An arginine in a loop of the target, a DUF3509 domain-containing protein from Gammaproteobacteria, sat at the centre of the binding site, held by acidic side chains of an antibody Fv. Every structure and binding effect described here was computed, not measured.

Target: MENGHRQLVEKLFAPLRATFSRPRPDGSVVLSLIDEADTTAYSRVLQKLQINDSNAFNQSLEDIRLELAVRAGNIPAEMRKVLKEQDSIISYHHA

Starting Fv: VH: QVQLVQSGAEVKKPGASVKVSCKGSGYTFTSYSIHWVRQAPGQRLEWIGEIYPGKGTTYYNQKFKGRVTLTVDISASTAYMELSSLRSEDTAVYYCAREYHDDDYLDALDVWGQGTLVTVSS VL: DVVMTQSPLSLPVTPGEPASISCRSSQSLVLVPNISQLNWYLQKPGQSPQLLIYGASNRASGVPDRFSGSGSGTDFTLKISRVEAEDVGVYYCMQTKYQPLTFGQGTKVEIK

Modelled complex:
């Protein structure tokens, strides 16, 4: 994951730090936002397209910003539900 | 039962190449990635790379990029690791291992091959 | 690369007594809340590594309950509540959050 992606995320979500996991089999990664106590404040799966396309990446960051604002109670409950439905986590399990 | 069976020991001269095979059985080969890990005598384990047989996607430890190639033969349920431009410090036991995911976030190399000794000597 | 540091590197033990191995990573291994991508392996003499613990604290299938893992973030511990003769070998921690995957130096457990 490029330094540019991490730097952009850390700029937008200061003072949170950002880490990106190694790629999963489908090319997706997990983005984690980490607070000053070294606790993960937020995590989200980013799809391969969301990582590799600047517009999709920027939209993903805006979606995260809105979700964090909802968690802080700044957006009505109906809008919070809509925003959460725009987020997806691809789940894969192996036997 | 799930098994990974590797090809036999190899003795090579510096500058040569070696290709180690790893045959999987007892599971759906294309559903799990295969990792390659080596252990030089008395040294810690060192990750070489991984291949996703279903898509052929590969990831390499930068230390080996340019010298290592990972491939699969899906019809034979076999993964291969080829290491070129061999040096004496490449003498090691080479392992293949299957990556298991318990869910999206929990993973492990749960099944290992028996290891293949590659000796590089002049 | 994420550096994995184990201590002690050599651990002579008396059968029946507890043993404890520490692993520290140079970066946090927390992937999502409450999940750290840290695994433990045992390599018995002349054998391939075998998985003991995944996700810091989950025992792999068939691993005796005398083995337990704990820790999160950067500091992790493997405990053996009562060491048995079959537990000798080299123990490795390994992180799977970042490429390249990296292992600790190993802790050689042997009967004294």
């Amino acid at each position: 994951m490029e330094n540019g992606h991490r730097q952009l995320v850390e700029k937008l979500f200061a003072p949170l730090r950002a880490t990106f996991s190694r790629p999963r089999p489908d090319g997706s990664v997990v983005l984690s936002l980490i607070d000053e106590a070294d606790t993960t404040a937020y995590s989200r799966v980013l799809q391969k397209l969301q990582i590799n396309d600047s517009n999709a990446f920027n939209q993903s960051l805006e979606d995260i910003r809105l979700e964090l604002a909802v968690r802080a109670g700044n957006i009505p409950a109906e809008m919070r539900k809509v925003l959460k439905e725009q987020d997806s986590i691809i789940s894969y399990h192996h036997a | 039962q799930v098994q990974l069976v590797q090809s036999g020991a190899e003795v090579k001269k510096p500058g040569a190449s070696v290709k180690v095979s790893c045959k999987g059985s007892g599971y759906t080969f294309t559903s799990y990635s295969i990792h390659w890990v080596r252990q030089a005598p008395g040294q810690r384990l060192e990750w070489i790379g991984e291949i996703y047989p279903g898509k052929g996607t590969t990831y390499y430890n930068q230390k080996f990029k340019g010298r290592v190639t990972l491939t699969v033969d899906i019809s034979a349920s076999t993964a291969y690791m080829e290491l070129s431009s061999l040096r004496s410090e490449d003498t090691a036991v080479y392992y293949c291992a299957r990556e298991y995911h318990d869910d999206d976030y929990l993973d492990a190399l749960d099944v290992w091959g028996q290891g293949t000794l590659v000796t590089v000597s002049s | 690369d994420v550096v994995m540091t184990q201590s002690p590197l050599s651990l002579p033990v008396t059968p029946g007594e507890p043993a404890s191995i520490s692993c520290r990573s140079s970066q946090s291994l927390v992937l999502v809340p409450n999940i750290s991508q840290l695994n433990w392996y045992l390599q018995k003499p002349g054998q391939s590594p075998q998985l003991l613990i995944y996700g810091a604290s989950n025992r792999a299938s068939g691993v005796p309950d005398r083995f337990s893992g704990s820790g999160s973030g950067t500091d992790f511990t493997l405990k053996i509540s009562r060491v048995e003769a079959e537990d000798v070998g080299v123990y490795y921690c390994m992180q799977t959050k970042y490429q390249p995957l990296t292992f600790g130096q190993g802790t050689k457990v042997e009967i004294k």

That arginine, Arg22, formed salt bridges with VH Glu50, Glu99 and Asp107. Binder residues are labelled VH or VL and numbered sequentially along each chain; the others belong to the target.

## Trial 1: VL Y98Q

VL Tyr98, in CDR-L3, only grazed Thr19, Phe20 and Arg22. Checked in silico, Y98Q looked like a wash, and the starting design stayed. The glutamine could not be placed reliably. The ring had probably contributed little.

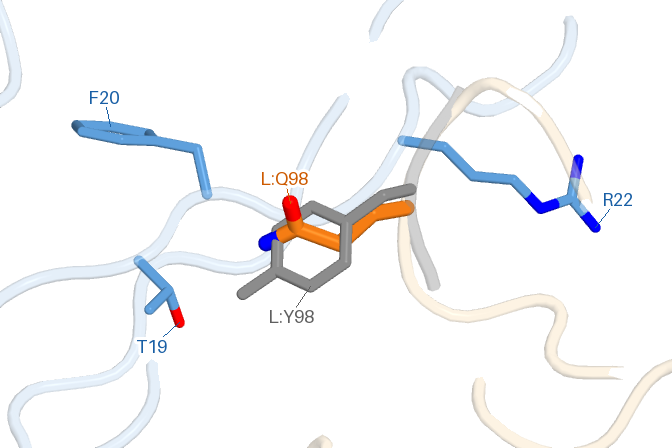
VL Y98Q, with the old side chain in gray, the new one in orange, and target Thr19, Phe20 and Arg22 in blue. Only one of the repeated predictions is pictured each time, with dashes for its possible hydrogen bonds; the text follows the consensus of the predictions, so the two can differ.

## Trial 2: VL S28L

VL Ser28, in CDR-L1, scarcely reached Asp38. The model suggested that S28L left affinity far higher than before, and the swap was kept. Leucine packed against Ile34 and Asp38, probably covering a nonpolar patch that serine had left open. CDR-H3 also traded a salt bridge to Arg24 for backbone hydrogen bonds and packing.

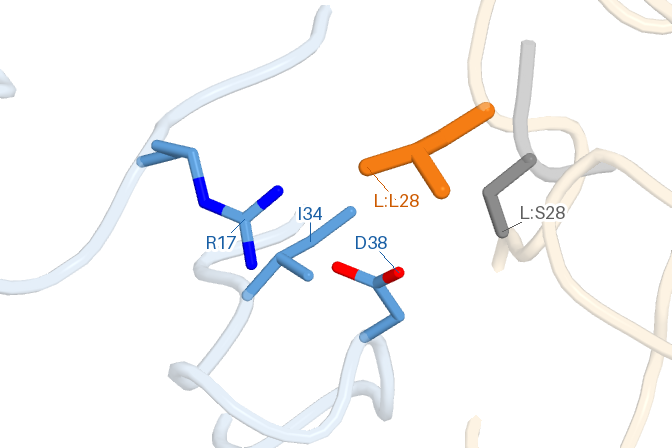
VL S28L with target Arg17, Ile34 and Asp38.

## Trial 3: VL P33K

VL Pro33, in CDR-L1, rested against Thr40. In predicted binding, P33K was an improvement over the running best and was carried forward. Lysine hardly met Thr40, so its own contacts did not explain the gain. In CDR-H2, VH Thr57 and Tyr59 gained hydrogen bonds to the target's backbone, while VH Tyr52 lost one. Removing proline may have let the binder settle differently.

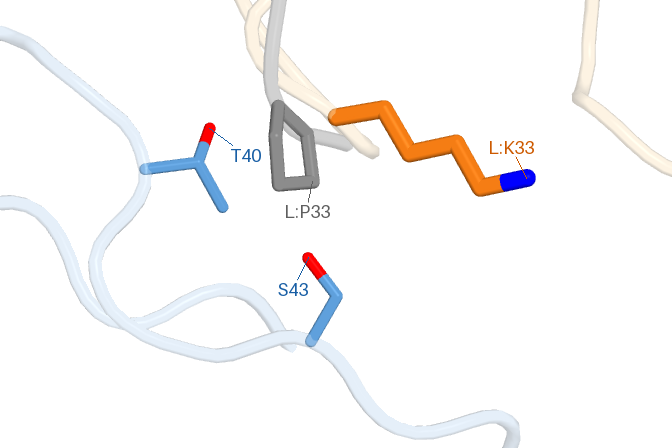
VL P33K with target Thr40 and Ser43.

## Trial 4: VL K97L

VL Lys97, in CDR-L3, hydrogen-bonded to Thr19 and, backbone to backbone, to Arg22. Under K97L, interaction with the target was predicted to be favoured, and this became the running best. Leucine kept the backbone bond and packed against Thr19 and Ser21, while VL Leu28 shifted from Asp38 toward Arg17 and Thr19. This surface, though polar, seemed to reward nonpolar packing.

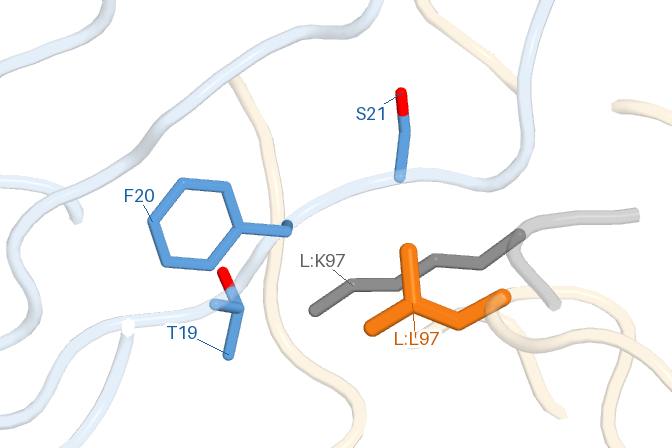
VL K97L with target Thr19, Phe20 and Ser21.

## Trial 5: VL L97I

The binder was altered by L97I, where VL Leu97 lay across Thr19 and Ser21. Its modelled grip loosened, so leucine stayed. Isoleucine kept Thr19 and the backbone bond but lost Ser21, and VL Leu28 came off Thr19. Branching nearer the backbone probably fitted less well.

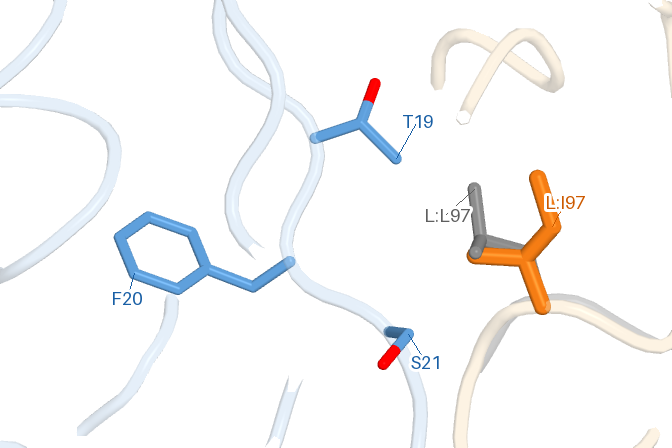
VL L97I with target Thr19, Phe20 and Ser21.

## Trial 6: VL Q27Y

VL Gln27, in CDR-L1, just brushed Arg6. On computation, Y27 looked no better or worse, and Q27Y was set aside. Tyrosine lay against Arg6 and hydrogen-bonded to it, to Glu10 and to the Ala18 backbone. These bonds may merely have replaced bonds to water.

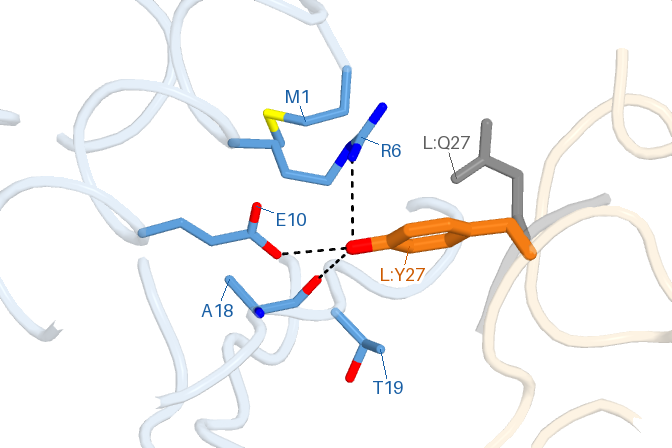
VL Q27Y with target Arg6, Glu10 and Ala18.

## Trial 7: VL L28S

VL Leu28 now packed against Arg17, Thr19 and Ile34. The model put affinity lower after the reversal L28S, and leucine was retained. Serine hydrogen-bonded to Asp38, which apparently could not make up for the lost packing, in agreement with trial 2.

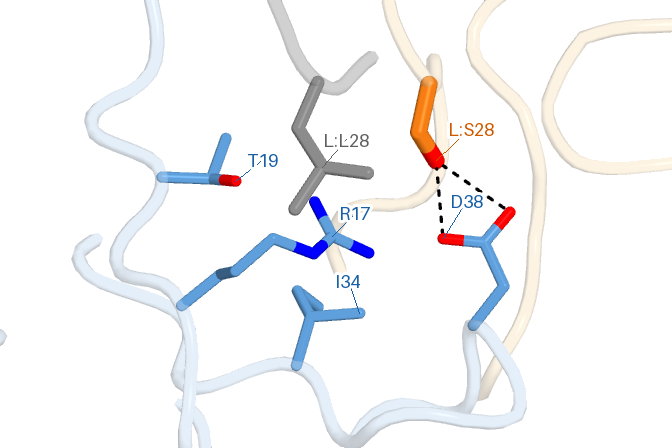
VL L28S with target Arg17, Thr19, Ile34 and Asp38.

## Trial 8: VL L31N

VL Leu31, in CDR-L1, sat on the target's Ser21 and Val30, its backbone bonded to Ser32 and Thr40. In predicted binding, L31N was a large step backward and was rejected. Asparagine kept only the Thr40 bond, and VH Tyr105 also lost hold of target Val30. The polar amide probably broke up a hydrophobic cluster involving both binder chains.

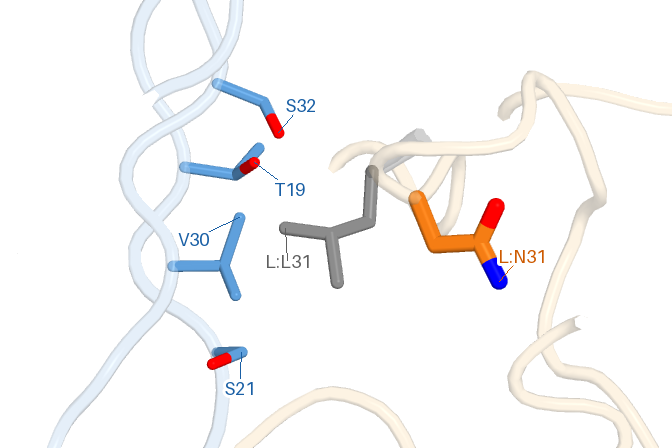
VL L31N with target Thr19, Ser21, Val30 and Ser32.

## Trial 9: VL N34G

VL Asn34, in CDR-L1, leaned on Thr39 and bonded to Thr40 through both side chain and backbone. Under N34G, the computed interaction was essentially unaffected, and asparagine stayed. Glycine retained just the backbone bond, suggesting that the side chain was dispensable.

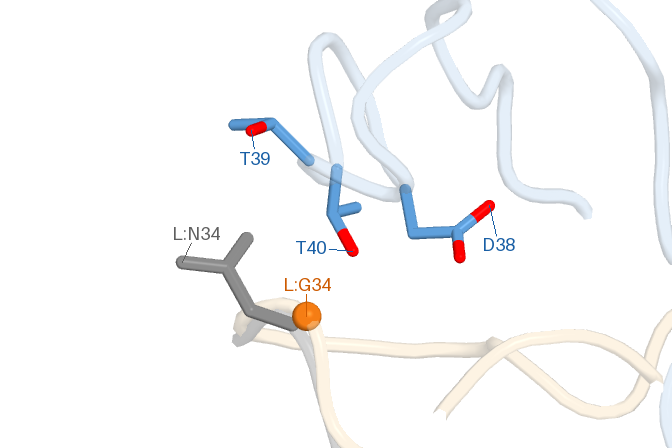
VL N34G with target Asp38, Thr39 and Thr40.

## Trial 10: VH H101E

H101E replaced VH His101, a CDR-H3 residue hydrogen-bonded to Arg24. The predicted grip slackened, and the swap was dropped. Glutamate formed a salt bridge with Arg24, while VL Lys33 lost a backbone bond to Thr40. Another charge in this already acidic loop may have cost more than the bridge returned.

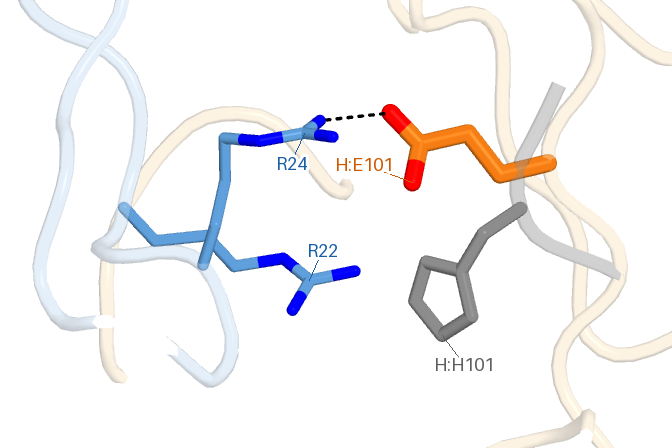
VH H101E with target Arg22 and Arg24.

## Trial 11: VL T96W

VL Thr96, in CDR-L3, hydrogen-bonded to Arg22 through its own backbone. In silico, T96W looked like a downgrade and was not kept. Tryptophan pressed against Arg22 but lost the hydrogen bond, and some contacts elsewhere went too. Its bulk probably crowded the arginine's pocket.

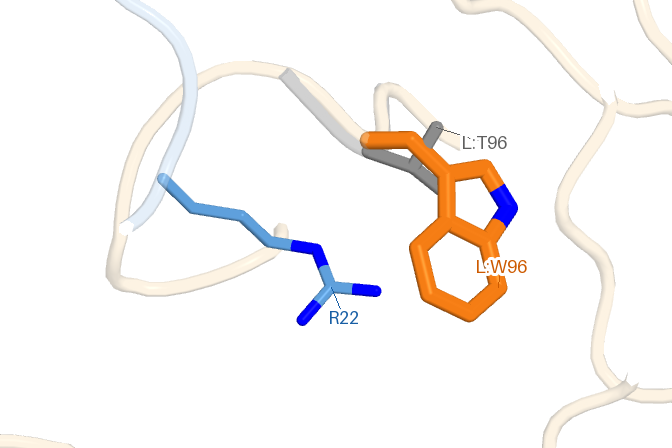
VL T96W with target Arg22.

## Trial 12: VL N34D

N34D put a charge where VL Asn34 met Thr39 and Thr40. The model left affinity about where it was, and the running best stood. Aspartate reproduced the asparagine's contacts. As with glycine, the position seemed tolerant.

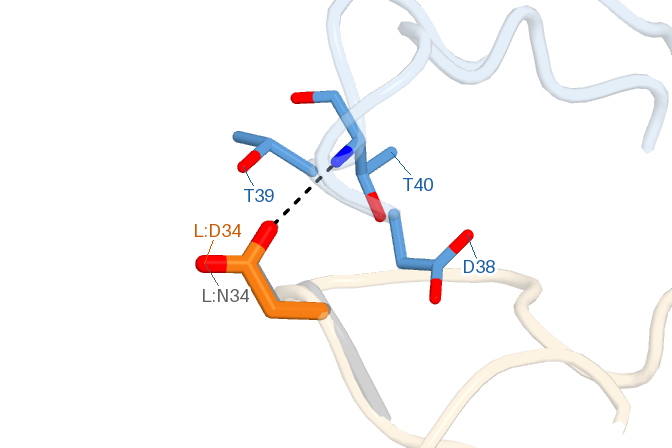
VL N34D with target Asp38, Thr39 and Thr40.

## Trial 13: VL T96A

T96A trimmed VL Thr96, whose backbone held Arg22. For computed binding, this was neither a gain nor a loss, so threonine remained. Alanine preserved the bond that tryptophan had lost, suggesting that a small side chain sufficed.

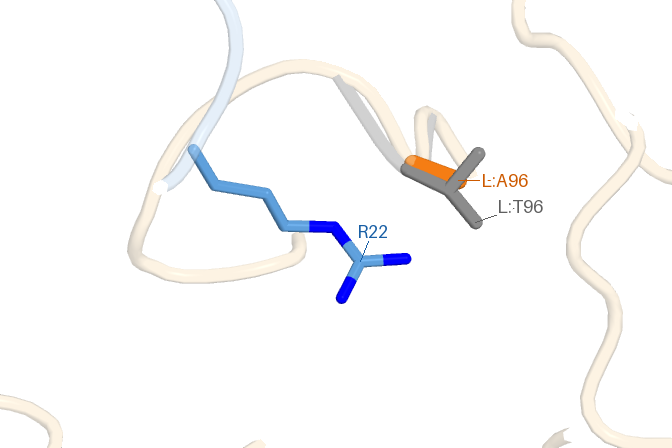
VL T96A with target Arg22.

## Trial 14: VH Y59D

VH Tyr59, in CDR-H2, lay against Pro23 and Arg24 and bonded to the Arg24 backbone. Under Y59D, binding was predicted to be disfavoured, and tyrosine stayed. Aspartate found no lasting contact, probably being too short to reach the loop that the ring had covered.

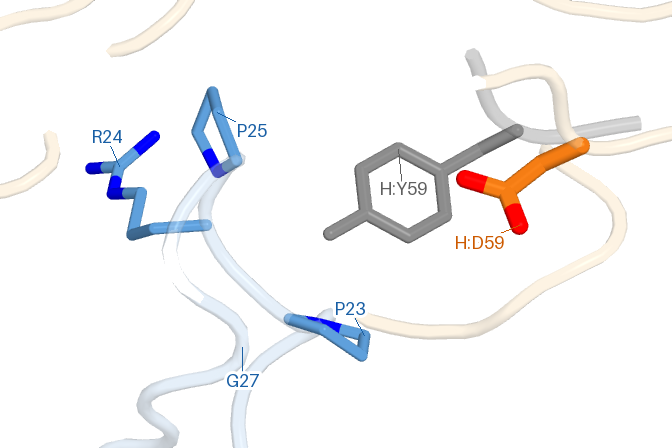
VH Y59D with target Pro23, Arg24, Pro25 and Gly27.

## Trial 15: VL Q99H

The binder was changed by Q99H in CDR-L3, where VL Gln99 packed against Arg22 and Pro23. Its modelled grip was much as before, and the swap was not adopted. Histidine touched the same residues and apparently filled the space equally well.

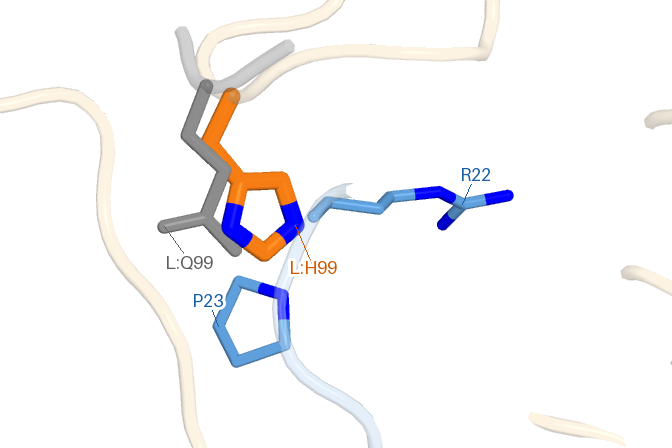
VL Q99H with target Arg22 and Pro23.

## Trial 16: VL V30G

VL Val30, in CDR-L1, nestled against Ile34 and Asp38, its backbone bonded to Thr19. V30G rendered the binder less potent in predicted binding and was discarded. Glycine kept the bond but lost the packing, and the VL Lys33 bond to Thr40 disappeared. Uncovering Ile34 and making the loop more flexible may both have contributed.

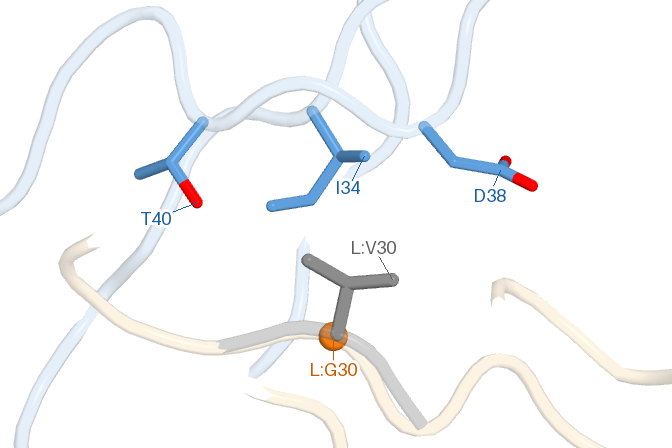
VL V30G with target Ile34, Asp38 and Thr40.

## What the target wanted

The best design carried VL S28L, P33K and K97L, and was predicted to bind far better than the start.

Final Fv: VH: QVQLVQSGAEVKKPGASVKVSCKGSGYTFTSYSIHWVRQAPGQRLEWIGEIYPGKGTTYYNQKFKGRVTLTVDISASTAYMELSSLRSEDTAVYYCAREYHDDDYLDALDVWGQGTLVTVSS VL: DVVMTQSPLSLPVTPGEPASISCRSSQLLVLVKNISQLNWYLQKPGQSPQLLIYGASNRASGVPDRFSGSGSGTDFTLKISRVEAEDVGVYYCMQTLYQPLTFGQGTKVEIK

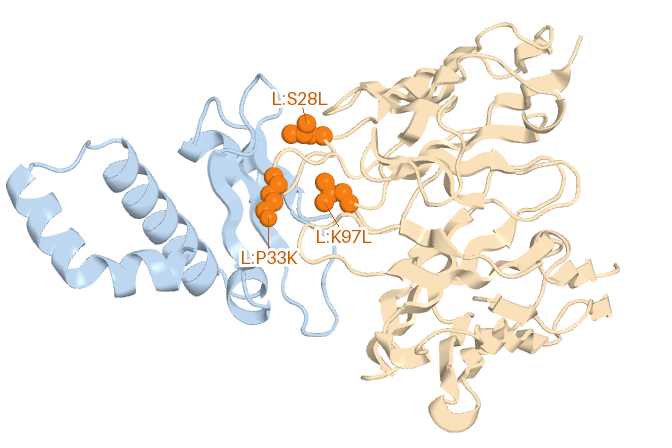
The final complex, with the target in pale blue, the binder in pale orange and side chains that differ from the start as orange spheres.

The predictions favoured aliphatic side chains over the target's Thr19, Ser21, Val30 and Ile34: leucine at VL 28, 31 and 97, and valine at VL 30. They also preferred tyrosine to aspartate at VH 59, histidine to glutamate at VH 101 and, for unclear reasons, lysine to proline at VL 33. The acidic VH Glu50, Glu99 and Asp107 still held Arg22 in the final model, though no swap tested them.

Small side chains suited VL 96, while the swaps tried at VL 27, 34, 98 and 99 made little predicted difference. Above all, the predictions argued against a polar replacement for VL Leu31. They also disfavoured shrinking VL 28 or 30, isoleucine at VL 97, bulk at VL 96 and a further acid beside Arg24.